# Minibinder substitutions against a DUF4253 protein

The target is the DUF4253 domain-containing protein from *Aneurinibacillus migulanus*.

Target sequence: MNLIEAVKEFETLANQPVRPYSTVDFGRGKKEGVYSVLVDAIDAYEIITSLRSKLGNELITFIGTTNFLSDDAPEDGMVEVVLGKGESQFDILRIAETDACNYDMMTEELIEKLQEYDRAFGIDITQAETDTVQFFLKNEPEDWKWFCKDLYDFCPDIVDQGCGNLEVLESEIKKRKAVFLWWD

Starting binder sequence: MNAYQQVAAAVGPTPDLFVFAGLYREAKKRQVREIRRRTGVVIPRKDLRSLELSEEQIRLLIELYRRYEARR

A model of the two together, with the target as the first chain:
Amino acid sequence: MNLIEAVKEFETLANQPVRPYSTVDFGRGKKEGVYSVLVDAIDAYEIITSLRSKLGNELITFIGTTNFLSDDAPEDGMVEVVLGKGESQFDILRIAETDACNYDMMTEELIEKLQEYDRAFGIDITQAETDTVQFFLKNEPEDWKWFCKDLYDFCPDIVDQGCGNLEVLESEIKKRKAVFLWWD
Amino acid sequence: MNAYQQVAAAVGPTPDLFVFAGLYREAKKRQVREIRRRTGVVIPRKDLRSLELSEEQIRLLIELYRRYEARR
């Protein structure tokens, strides 16, 4: 399935107008050949799952912006679903231009770390913005305390500006089988 | 107390971290927009970590989390 065919399937599946993807927040620019739709948050995961089953090895889809800045933003949690070119799930971060500039980590350094986790226990990256990434765990880490300490070193804000200690972090990840990363 | 601890004190033990983080980002973004509208100052992304949420934005964060809880 090529990009043009995929955009058409995207519009049909979402039943929403397709628009160009833009990460203009925080000074990011528009990206050519990347598209998005706004959908109800309840539908977003099913839409990306369905679309991923039909995409070839040259296209990726993910959940983008989940909160909006404008006063006219939907209060009921409309979210962005994104379609673009990519050969692996790690290209999600390249499209979103995800980085941790306040921690001197660029997009490719984040990808290297996520690849380490993927090799260790498998991850499924589902959501990214310019400063966030969410992924599901395919398998449990061998050592939960080590994993949470490693996450803290990698992404201090989820503890220091978030849950406050590694015990709560471990409990939340176990409950959701998912990791939410955010660099302020 | 950090923002998560302040929310927990207001809404009960162990708020959902994913929900909190999304609402925290929304509250901070609204504060940045208000600063820009009021003063003309544009805060670059690299300076956002040093920007603490105002008391007003903490109250907004708590309100937004309560709305999320009410919809479940």

Every structure and binding effect described here comes from computation, not from measurement.

## Candidate 1: R25→Y + R71→N

The binder's R25, in helix 2, forms salt bridges with the target's E129 and D131 and rests against T132. Its R71, in helix 4, only grazes the target's D76 and G77.

This candidate is predicted to bind worse than the start and is discarded. The model cannot place it reliably. Tyrosine has no positive charge to offer the acidic pair, a likely cost, though R71→N may contribute.

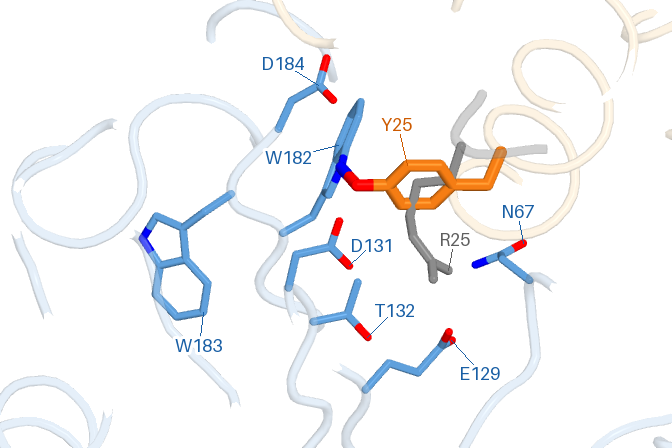
R25→Y near the target's E129, D131 and T132, with the old side chain gray, the new one orange and target residues blue. These views use one predicted model apiece and draw its polar contacts as dashes; a bond that most other predictions lack is treated as absent in the text.

## Candidate 2: K28→L + L48→R

In helix 2, the binder's K28 makes a salt bridge with the target's D184. In helix 3, L48 lies against the target's F26.

The result is a predicted loss, so the start remains the working design. No dependable bound arrangement emerges. Removing a charge pair and putting charge at a hydrophobic contact could each be responsible.

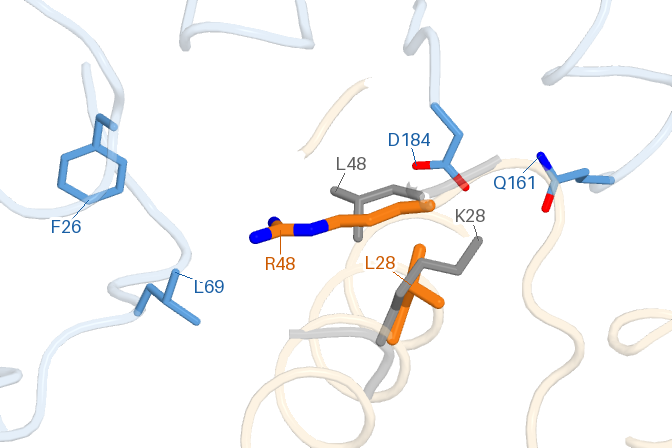
K28→L and L48→R with the target's F26, L69, Q161 and D184.

## Candidate 3: Y4→W + Y24→K + K29→Y

The binder's Y4, in helix 1, covers the target's G162 and C163. In helix 2, Y24 hydrogen-bonds to the target's Q161 and touches W182, while K29 lies on the target's F26 and L69.

The candidate is expected to be a stronger binder and becomes the working design.

Y29 retains both of lysine's partners, adds the target's N67 and hydrogen-bonds to D131. K24 keeps the Q161 bond and W182 contact, whereas W4 merely brushes the target's T66. The binder shifts, losing among other contacts the salt bridge from its D16 to the target's R176. Tyrosine's ring and hydroxyl plausibly suit the mixed hydrophobic and polar patch, but no substitution is isolated.

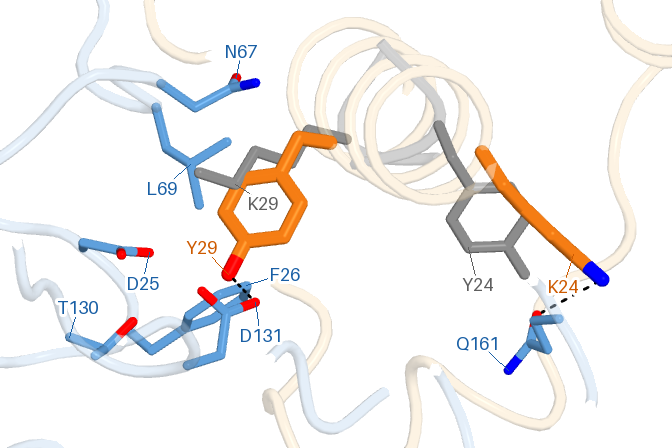
Y24→K and K29→Y with the target's F26, N67, L69, D131 and Q161.

## Candidate 4: A3→M + Y29→V

The binder's A3, in helix 1, hardly meets the target's G77. Y29 spans the target's F26, N67, L69 and D131.

A large predicted loss follows, and both substitutions are dropped. The binding geometry is now uncertain. Valine probably cannot reach across a patch that the longer lysine and tyrosine both contact, though M3's share is unknown.

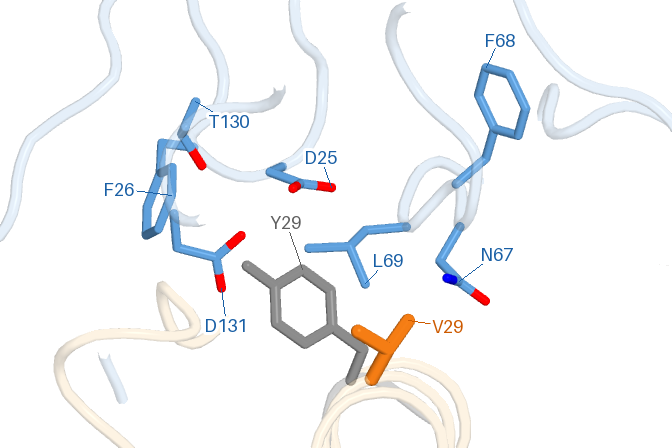
Y29→V among the target's F26, N67, L69 and D131.

## Candidate 5: A21→V + K28→T + K46→M

The binder's A21 sits in helix 2, lightly touching the target's Q161, G162, F180 and W182. K28 pairs with the target's D184, and K46, in helix 3, hydrogen-bonds through its backbone to the target's N102.

This combination is predicted to bind much more weakly and is set aside. It has no convincing placement. Threonine, like leucine earlier, cannot make the D184 salt bridge, and valine may crowd position 21. Methionine could in principle keep the backbone bond.

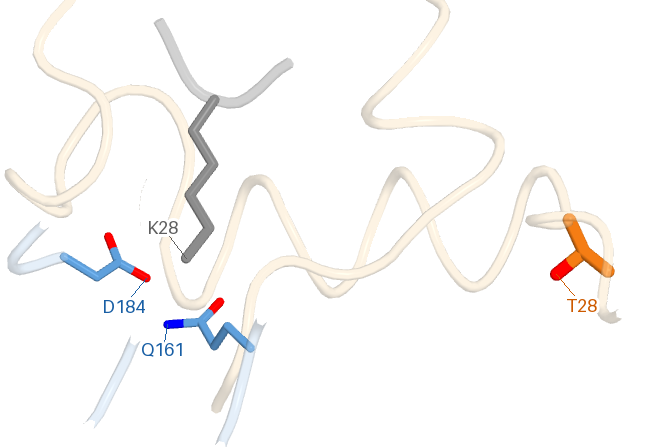
K28→T overlaid on the working design's pose, with the target's Q161 and D184.

## Candidate 6: A3→E + R45→K + L48→H

In helix 3, the binder's R45 forms a salt bridge with the target's D99, hydrogen-bonds to the D99 and W183 backbones, and touches F26, C101, T130 and D131. The binder's A3 and L48 only skim the target's G77 and D184, respectively.

Predicted binding is far worse, so the working design stands. New contacts cannot be assigned reliably. Lysine keeps the charge but lacks arginine's flat, multi-donor tip, which may be needed here; the other substitutions prevent a firm attribution.

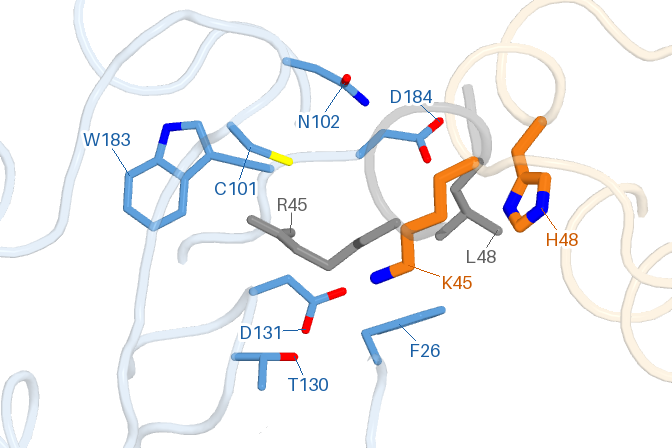
R45→K and L48→H overlaid on the working design's pose, near the target's F26, C101, D131 and D184.

## Candidate 7: L17→R + Y68→H

The binder's L17, in helix 2, has no stable target partner in the working design. Y68, in helix 4, just reaches the target's E172.

The candidate is expected to be a much weaker binder and is rejected. Its position on the target is unresolved, and the sparse original contacts do not explain the loss.

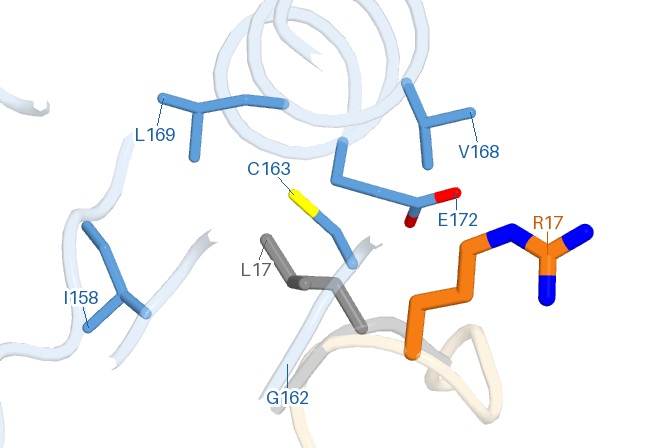
L17→R near the target's I158, V168, L169 and E172.

## Candidate 8: L17→A + R49→N

The binder's L17 still lacks a steady partner. R49, in helix 3, lies along the target's N102, Y103 and D184 and hydrogen-bonds to Y103.

The pair brings a large predicted loss and is not kept. No trustworthy complex forms in the model. Asparagine may be too short to replace arginine, although a second loss involving position 17 suggests leucine could matter too.

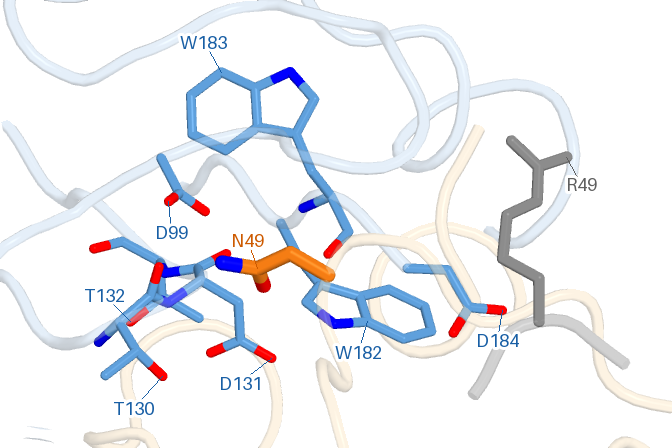
R49→N overlaid on the working design's pose, with the target's D99, D131, W183 and D184.

## Candidate 9: A3→K + D16→L

The binder's A3 is in faint contact with the target's G77. D16, in the loop before helix 2, currently holds no consistent contact.

This candidate is predicted to bind more weakly, leaving the working design unchanged. Its placement is doubtful, and the contacts offer no clear cause.

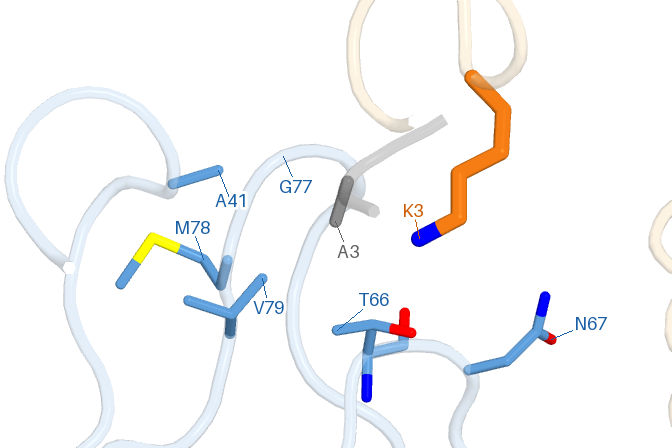
A3→K overlaid on the working design's pose, near the target's T66, N67 and G77.

## Candidate 10: F20→Q + G22→M

Both binder positions are in helix 2. F20 rests on the target's G162, and G22 scarcely touches the target's F180.

Here there is a predicted gain, and both substitutions are carried forward.

Q20 keeps the G162 contact and hydrogen-bonds to the target's C163 backbone, while M22 settles against F180. As the binder shifts, its D16 regains the target's R176, its A21 regains F180, and its R25 bonds to the target's T66. An amide suits exposed backbone, and methionine offers both hydrophobic surface and better helix propensity than glycine. Either change may drive the gain.

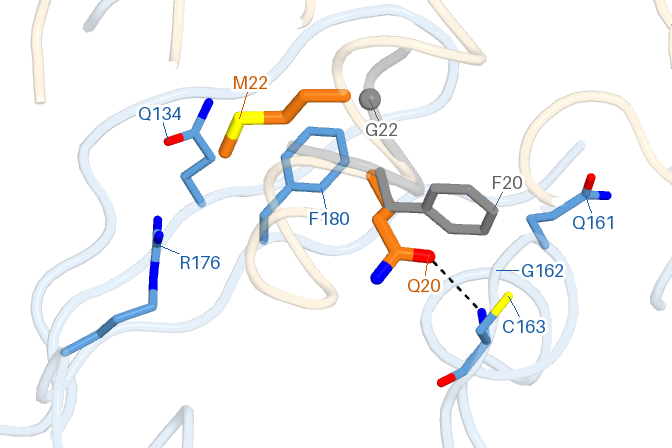
F20→Q and G22→M with the target's G162, C163 and F180.

## Candidate 11: A8→R + E26→K + R30→Q

The binder's A8, in helix 1, has no regular partner. In helix 2, E26 contacts the target's N67, and R30 forms a salt bridge with the target's D76.

The trio is predicted to bind worse and is not adopted.

R8 finds no steady contact, K26 still meets N67, and Q30 only grazes D76. The binder's R33 also loses its hold on the target's F68 and A73, and its L17 leaves the target's L169. The missing salt bridge is one plausible cause.

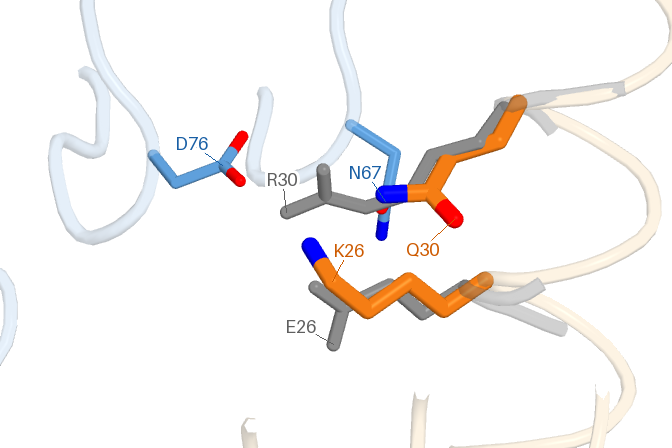
E26→K and R30→Q with the target's N67 and D76.

## Candidate 12: I43→V + Q57→H

The binder's I43, in the loop before helix 3, brushes the target's F26. Q57, in helix 4, makes no lasting target contact.

This candidate is predicted to bind more tightly and becomes the working design.

V43 and H57 engage the target no more than their predecessors, but the binder's F18 gains a contact with the target's E172. The effect may be indirect, as the local contacts do not account for it.

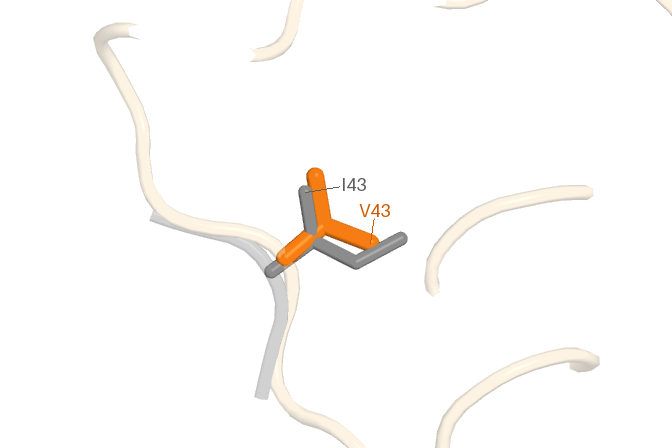
I43→V, with no target residue close enough to draw.

## Candidate 13: A8→R + E26→K

The binder's A8 remains without a steady partner, and E26 lies against the target's N67.

The outcome is a large predicted loss, and neither substitution is retained. The model finds no secure placement. Since R30 is left intact, these substitutions appear costly even without R30→Q, though the working design has changed since candidate 11.

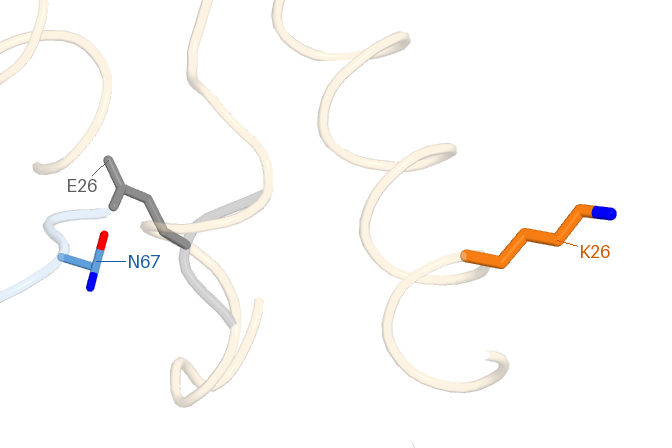
E26→K overlaid on the working design's pose, beside the target's N67.

## Candidate 14: R33→S + Y68→R

The binder's R33, in helix 2, hydrogen-bonds to the target's F68 backbone and lies over L69 and A73. The binder's Y68 lightly touches the target's R176.

The candidate is expected to be a weaker binder, so the working design stays.

S33 keeps only a trace of contact with L69, and R68 has no steady partner. Elsewhere, the binder's L17 trades the target's V168 for I158, and its Q20 stops resting on the target's G162. Serine is probably too short to grip this loop, although R68 may share the cost.

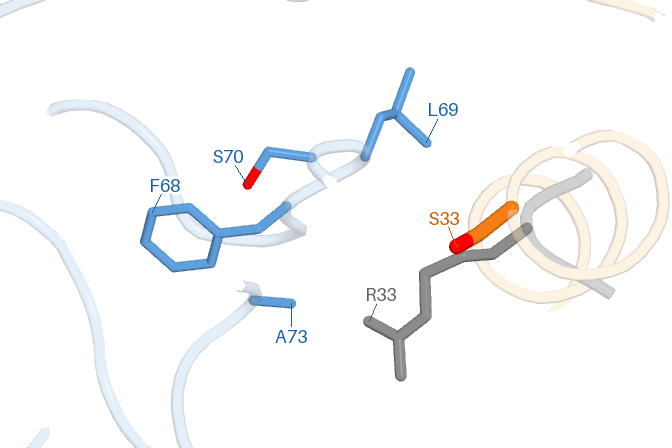
R33→S with the target's F68, L69, S70 and A73.

## Candidate 15: P13→R + E26→K

The binder's P13, in the loop after helix 1, has no persistent target contact. E26 meets the target's N67.

This pair is predicted to bind far worse and is discarded. No reliable pose results. Suspicion falls again on K26, though removing proline could also loosen the binder's loop.

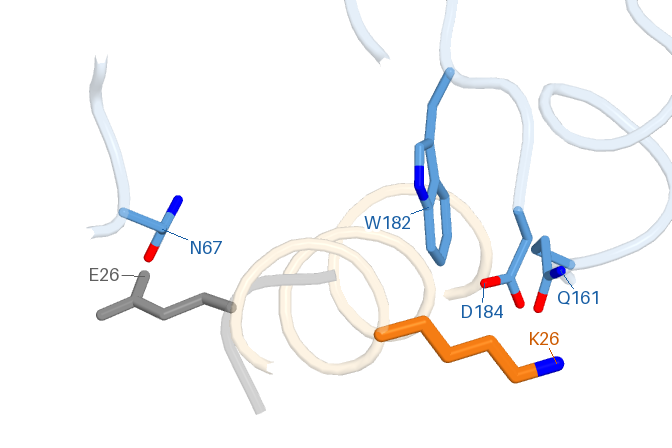
E26→K overlaid on the working design's pose, with the target's N67, Q161, W182 and D184.

## Candidate 16: P13→R + E26→K + V41→I

The binder's loop residues P13 and V41 have no steady target contacts, while E26 rests on the target's N67.

The prediction is much weaker binding, and the working design is retained. The complex stays unresolved, so I41 brings no evident rescue. Every candidate with K26 shows a predicted loss, perhaps because glutamate balances the binder's nearby positive charges, but that substitution never appears alone.

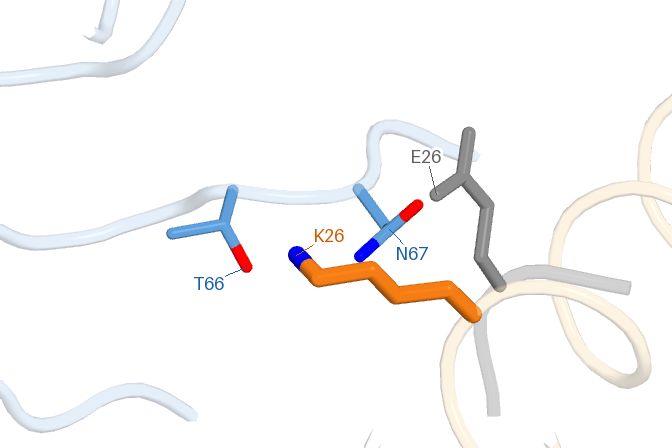
E26→K overlaid on the working design's pose, with the target's T66 and N67.

## The resulting design

The best design is candidate 12, carrying Y4→W + F20→Q + G22→M + Y24→K + K29→Y + I43→V + Q57→H. It is predicted to bind far better than the start, with a confidently modelled interface.

Final binder sequence: MNAWQQVAAAVGPTPDLFVQAMLKREAKYRQVREIRRRTGVVVPRKDLRSLELSEEHIRLLIELYRRYEARR

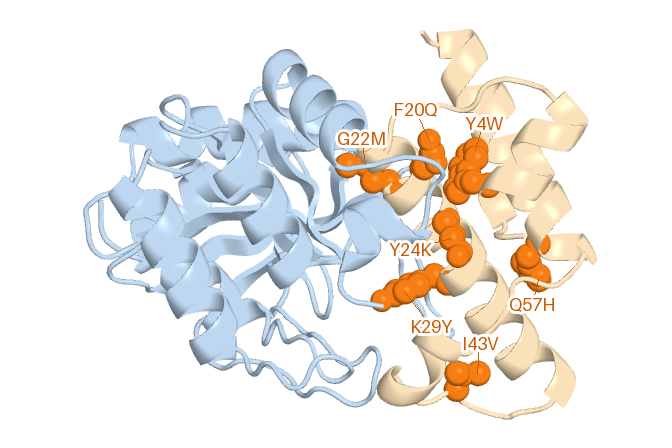
The final complex, with the target pale blue, the binder pale orange and side chains that differ from the start as orange spheres.

## What this target wants from a binder

The predictions favor long, positively charged binder side chains facing the target's acidic residues: R25 at E129 and D131, K28 at D184, R30 at D76 and R45 at D99. The binder's R33 and R49 add hydrogen bonds to target loop backbones, and its D16 pairs with the target's R176.

They also favor hydrophobic residues early in helix 2. The binder's L17 and F18 cover the target surface around L169, while F18, A21 and M22 meet the target's F180. Mixed or polar patches suit hydrogen-bonding side chains: binder Y29 across the target's F26, L69 and D131, Q20 at the target's C163 backbone, and K24 at the target's Q161.

The predictions argue against shortening the contacting arginines or Y29, neutralizing K28, swapping R45 for lysine, or reversing the charge of E26. Because all substitutions come in groups, these remain inferred preferences for each position.